Engineer: The target is a calcium-binding protein from an unclassified Hyphomicrobium, possibly just one domain of it, and the binder is a nanobody.

Target sequence: MLDTDNDATVDLAEAKQAGAAVFDRLDSDKDGTLNVDELSGRLTKEEIEAGNPGHKDNLTRDQYLAIVDLRFKGVDSSHDQKLDIQELSSPSGESLVKLIVYRILI

Starting nanobody: QVQLVQSGGGLVQAGGSLRLSCAASVRIESALLTGWYRQAPGKQRELVADIDIFGRINYADSGKGRFTISRDNAKNTVYLQMNRLKPEDTAVYYCHAYYLGKRLYEAWGQGTQVTVSS

How does this design sit?

Analyst: All structures and binding outcomes here are computed from models, not measured. Numbering is sequential along each chain, not an antibody scheme. The binder's CDR1 residues Leu32 and Leu33 rest on target Val101, while Asp50 and Asp52 in CDR2 form salt bridges with target Arg103. In CDR3, Leu100 lies against target Ala8, Thr9, Val10, Asp84 and Ile85, and Glu106 pairs with target Arg25. Framework residues cover target Ile104 and Ile106.

Engineer: What does Ile51Leu + Tyr98Thr do to the binder?

Analyst: Ile51 in CDR2 only grazes target Arg103. Tyr98 in CDR3 packs against target Val101 and Tyr102, and hydrogen-bonds to Arg25 and the Tyr102 backbone. The mutant comes out behind the starting design in the prediction. Leu51 has no stable contact, and Thr98 keeps only Val101. Losing the broad ring may be the cost, though the mutations aren't separated.

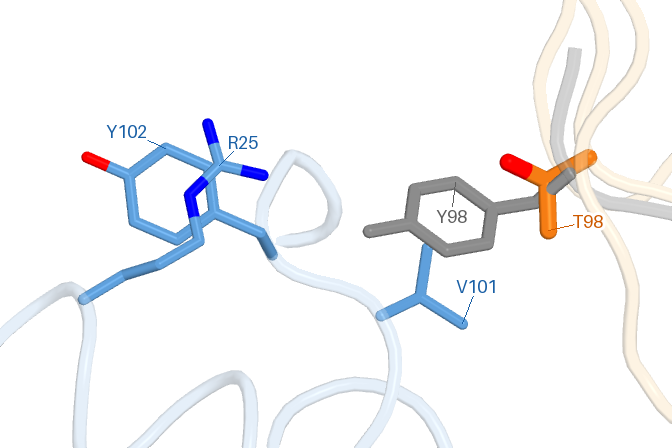
Tyr98Thr near target Arg25, Val101 and Tyr102, with the old side chain gray, the new one orange and target residues blue. Throughout, dashed lines are the polar contacts of just the one model drawn; the discussion ignores those that don't recur across predictions.

Engineer: And Leu32Ala + Asp52Asn?

Analyst: Leu32 touches target Ile85, Leu88 and Val101, and Asp52 pairs with target Arg103. This is expected to be a weaker binder, so the starting design remains the current lead. No reliable pose emerges. Removing hydrophobic bulk or removing the negative charge could each be responsible.

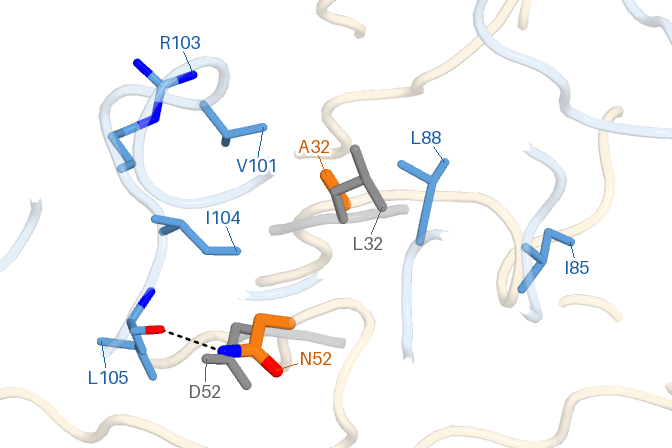
Leu32Ala + Asp52Asn with target Ile85, Leu88, Val101 and Arg103.

Engineer: What about the binder's own arginine in CDR3, with Arg103Gly?

Analyst: That arginine just brushes target Glu14. The mutant comes out ahead in the prediction and becomes the current lead. Binder Gly103 and Gly101 now both make backbone-to-backbone hydrogen bonds with target Thr9, although a few hydrophobic contacts shift elsewhere. Glycine's small size and flexibility probably let the loop settle against the target's main chain.

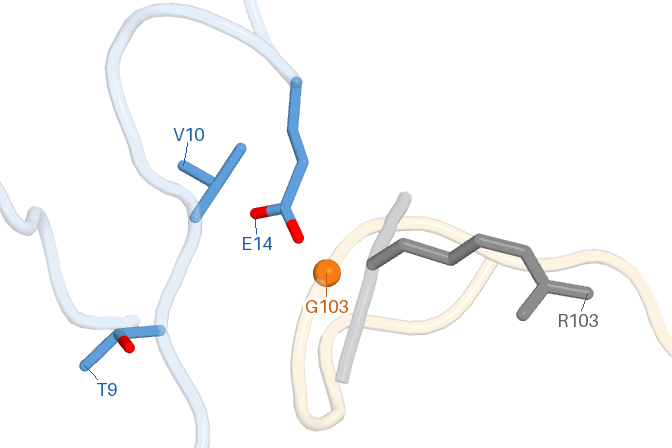
Binder Arg103Gly beside target Thr9, Val10 and Glu14.

Engineer: How does Leu33Pro + Leu104Ala fare?

Analyst: In the current lead, Leu33 lies against target Arg103, and Leu104 in CDR3 against target Val10. The prediction puts this mutant far behind, without a dependable pose. Proline may distort CDR1 and alanine gives up packing surface, but I can't divide the blame.

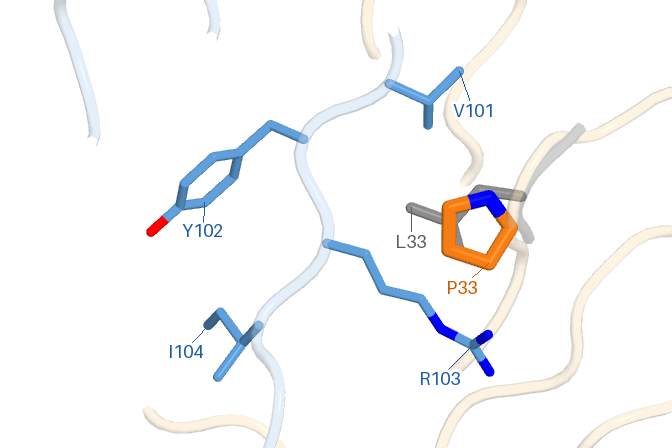
Leu33Pro with target Val101, Tyr102, Arg103 and Ile104.

Engineer: What happens with Arg27Tyr + Ser30Leu in CDR1?

Analyst: Arg27 has only a glancing contact with target Asp3, as does Ser30 with target Ile85. A stronger binder is expected, and both mutations enter the current lead. Tyr27 packs against target Leu2 and Thr4, and Leu30 against Ile85. Both appear to turn marginal contacts into nonpolar packing, so either could supply the gain.

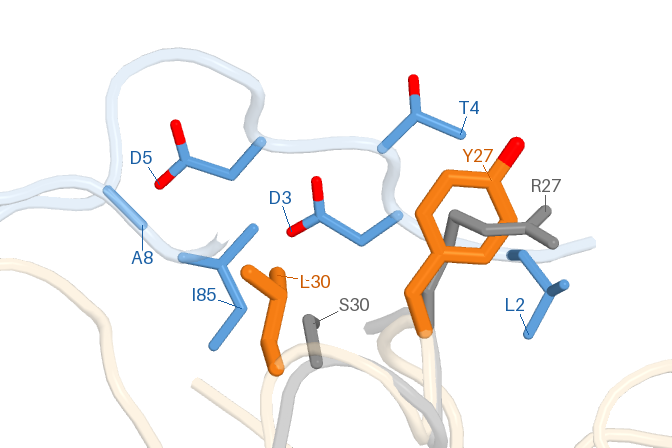
Arg27Tyr + Ser30Leu with target Leu2, Asp3, Thr4 and Ile85.

Engineer: Suppose only a hydroxyl goes, with Tyr98Phe?

Analyst: Tyr98 is hydrogen-bonded to target Arg25, with its ring against Val101 and Tyr102. The mutant comes out level in the prediction, and the current lead stays. Phe98 keeps the packing without the hydrogen bond, which suggests the ring matters more than the hydroxyl.

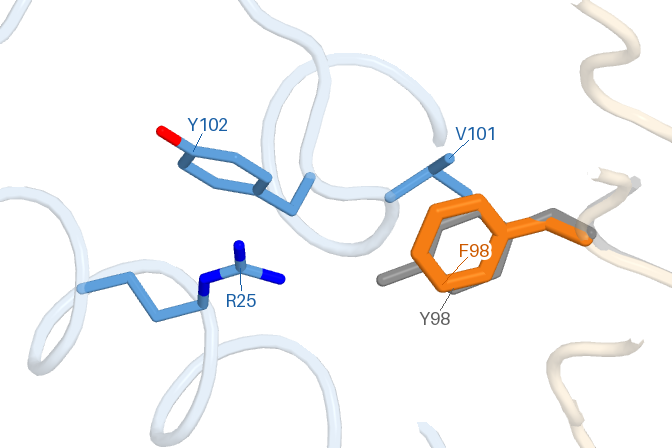
Tyr98Phe beside target Arg25, Val101 and Tyr102.

Engineer: And Leu33Tyr?

Analyst: Leu33 now contacts both Val101 and Arg103 of the target. This mutant is expected to be a much weaker binder, and the model finds no convincing placement for it. With only one mutation, the effect belongs to position 33, where a large, rigid ring probably doesn't fit.

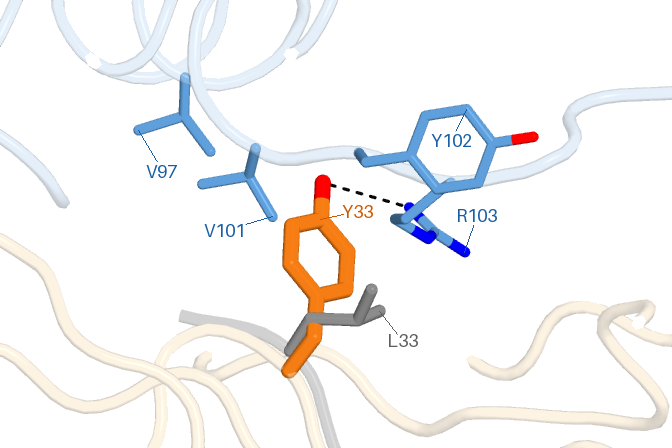
Leu33Tyr with target Val97, Val101, Tyr102 and Arg103.

Engineer: What does Tyr27Ser + Asp52Gly give?

Analyst: Tyr27 covers target Leu2 and Thr4, and Asp52 forms its salt bridge with target Arg103. In the prediction, the pair falls behind the current lead. Ser27 makes no lasting contact, and Gly52 hardly reaches Arg103. Both the lost packing and the lost charge pair plausibly contribute.

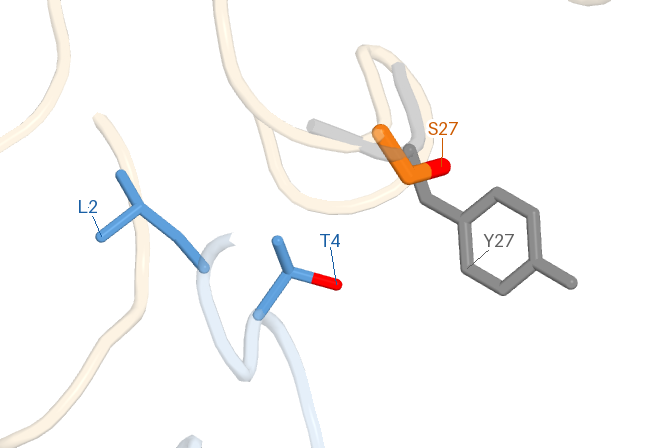
Tyr27Ser near target Leu2 and Thr4.

Engineer: How about Tyr98Arg + Leu100Met in CDR3?

Analyst: Tyr98 meets target Arg25, Val101 and Tyr102. Leu100 nestles among target Ala8, Thr9, Val10, Asp84, Ile85 and Leu88. The mutant comes out far behind in the prediction, with no trustworthy pose. Arginine would put positive charge near target Arg25, and methionine may fill leucine's site poorly, but neither is tested alone.

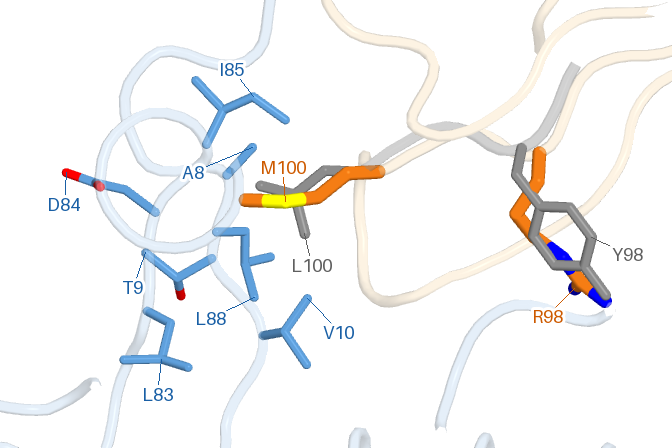
Tyr98Arg + Leu100Met, shown with target Ala8, Thr9, Val10, Asp84, Ile85 and Leu88.

Engineer: And Arg56Asp + Tyr98Phe?

Analyst: Arg56 in CDR2 has a salt bridge with target Glu94 and a backbone hydrogen bond to target Arg103. Tyr98 has the contacts I just described. The combination is expected to be a stronger binder and takes over as the current lead, carrying both mutations.

Phe98 keeps its ring packing. Asp56 keeps the backbone bond but sits near the like-charged Glu94. Since Tyr98Phe alone is neutral, the gain probably involves Asp56, yet the contacts don't explain it. A better charge match with nearby target Lys98 and Arg103 is only a guess.

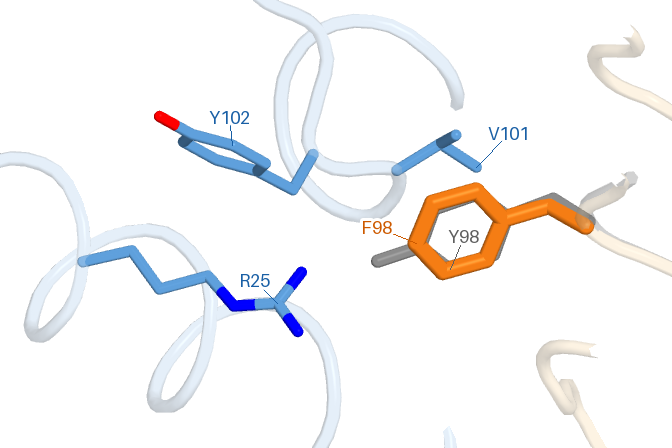
Tyr98Phe with target Arg25, Val101 and Tyr102.

Engineer: What comes of Leu33Phe + Asp50Ser?

Analyst: Leu33 rests on target Val101 and Arg103, and Asp50 is salt-bridged to that same arginine. A much weaker binder is expected, and no pose is credible. Crowding by a ring would agree with Leu33Tyr, but the missing salt bridge could matter too.

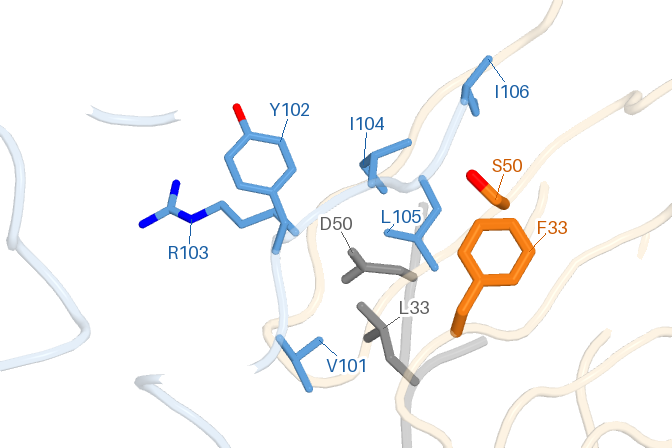
Leu33Phe + Asp50Ser with target Val101, Tyr102, Arg103 and Ile104.

Engineer: What about Val26Phe + Lys102Arg?

Analyst: Val26 in CDR1 skims target Leu2 and Asp3, and Lys102 in CDR3 skims target Asp5, Thr9 and Glu14. The prediction is about even with the current lead, which stays. Both new side chains remain peripheral. Binder Ser25 loses a backbone hydrogen bond to target Asp3 while binder Tyr37 gains packing on target Ile104, and such shifts may offset each other.

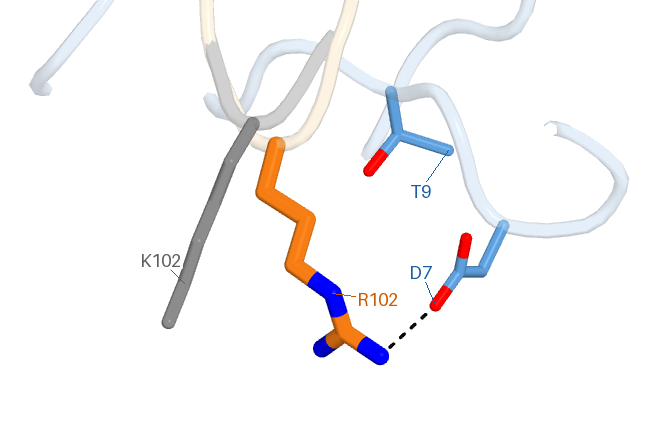
Lys102Arg near target Asp7 and Thr9.

Engineer: And removing that charge, with Lys102Thr?

Analyst: Lys102 is near acidic target residues, Asp5 and Glu14, without a steady salt bridge. Predicted binding is essentially unchanged, so the lysine is kept. Thr102 only brushes target Thr9 and Glu14, suggesting that the positive charge contributes little.

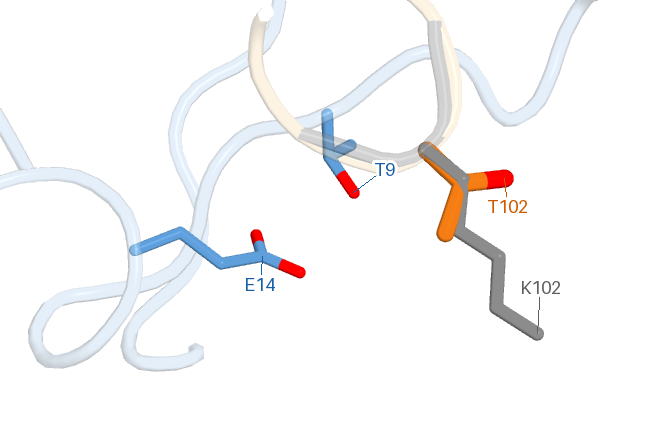
Lys102Thr near target Thr9 and Glu14.

Engineer: How does Asp52Glu + Ile57Leu do in CDR2?

Analyst: Asp52 pairs with target Arg103, which Ile57 scarcely touches. This mutant comes out behind in the prediction. Glu52 keeps that salt bridge and adds one to target Lys98, but also approaches target Glu94. Leu57 stays marginal. Farther away, binder Ser25 and Tyr27 lose their hold on the target's N-terminus. The longer acid may shift the pose, though Leu57 can't be excluded.

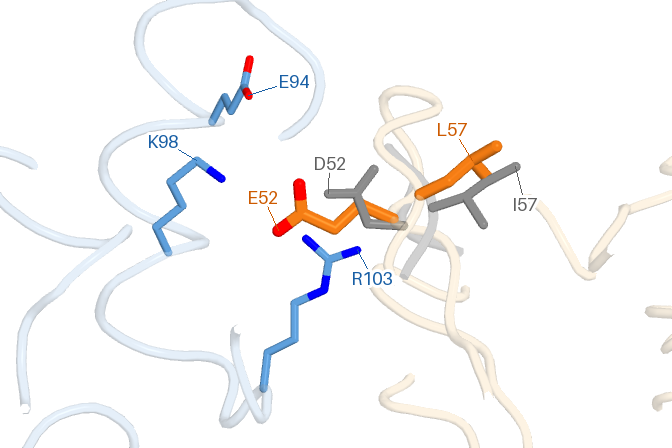
Asp52Glu + Ile57Leu with target Glu94, Lys98 and Arg103.

Engineer: What does Val26Phe do alone?

Analyst: Val26 makes only light contact with target Leu2 and Asp3. The mutant is expected to bind about as well as the current lead and isn't adopted. Phe26 finds no steady partner, so its extra hydrophobic surface apparently goes unused.

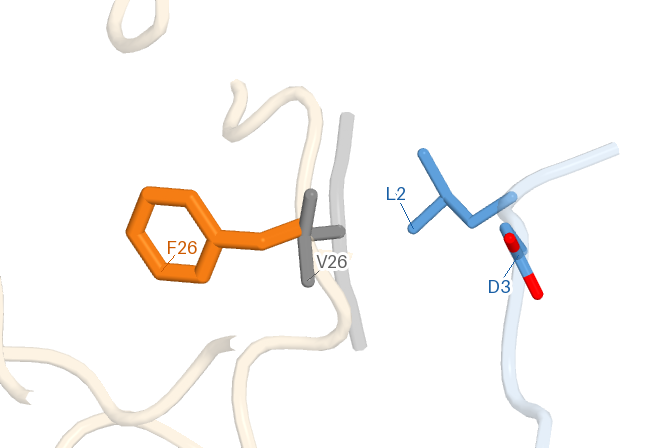
Val26Phe near target Leu2 and Asp3.

Engineer: And Lys102Arg alone?

Analyst: Lys102 lies loosely by target Asp5, Thr9 and Glu14. The prediction shows no real difference, and the current lead stands. Arg102 grazes target Asp7, Thr9 and Glu14, while some contacts with the target's N-terminus drop away. With lysine, arginine and threonine all similar, this position looks tolerant.

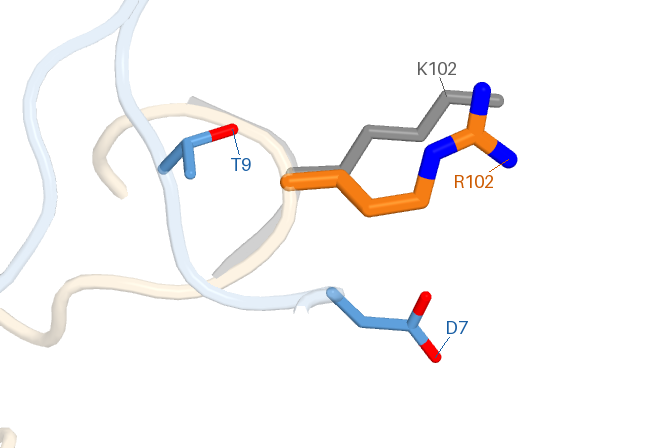
Lys102Arg with target Asp7 and Thr9.

Engineer: What about Leu32Phe + Leu33Thr?

Analyst: Leu32 packs against target Leu88 and Val101, and Leu33 against Val101 and Arg103. The mutant lands far behind in the prediction. Phe32 reaches further, adding target Ile85 and Val97, but Thr33 loses Val101. Binder Leu30 also loses target Ile85, and Leu100 loses target Leu88. The ring may displace its neighbors, or threonine may be too short and polar. More contacts at one position needn't mean a better interface.

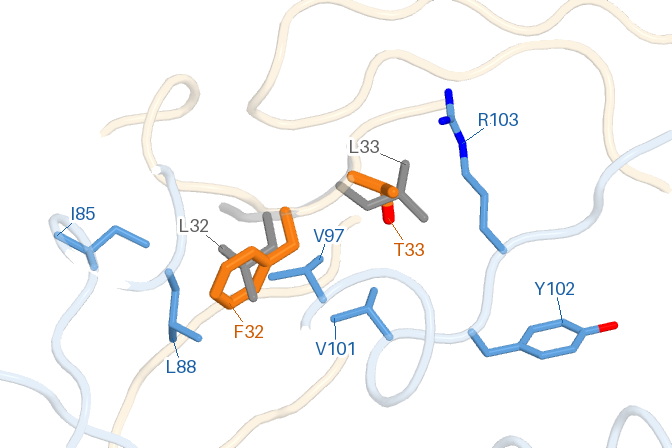
Leu32Phe + Leu33Thr with target Ile85, Leu88, Val97, Val101 and Arg103.

Engineer: Which design is best overall?

Analyst: The current lead, carrying Arg27Tyr + Ser30Leu + Arg56Asp + Tyr98Phe + Arg103Gly. It is expected to be a much stronger binder than the starting design, and its interface is modelled with confidence.

Final sequence: QVQLVQSGGGLVQAGGSLRLSCAASVYIELALLTGWYRQAPGKQRELVADIDIFGDINYADSGKGRFTISRDNAKNTVYLQMNRLKPEDTAVYYCHAFYLGKGLYEAWGQGTQVTVSS

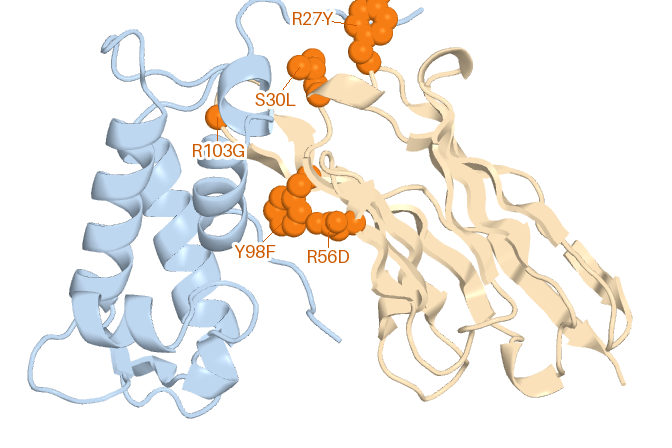
The final complex, with the target pale blue, the binder pale orange and side chains that differ from the start as orange spheres.

Engineer: So what does this target want from a binder?

Analyst: The predictions favor leucines at binder positions 32, 33 and 100, covering target Ile85, Leu88, Val101 and their neighbors. They favor aspartates at 50 and 52 to pair with target Arg103, and an aromatic ring at 98 against target Val101 and Tyr102, with the hydroxyl optional. Much of that evidence comes from paired mutations, so individual shares are uncertain.

Glycine at binder 103 is favored, apparently by letting CDR3 bond to the backbone of target Thr9. So are Tyr27 and Leu30 together, packing on the target's N-terminus and Ile85. Asp56 is favored alongside Phe98, for unclear reasons, while positions 26 and 102 tolerate the changes tried.

The predictions argue most sharply against replacing Leu33, since every mutant that does so falls far behind. They also discourage neutralizing or lengthening Asp52 and giving up the ring at 98. This target seems to reward side chains that fit its surface closely, more than added bulk or extra salt bridges.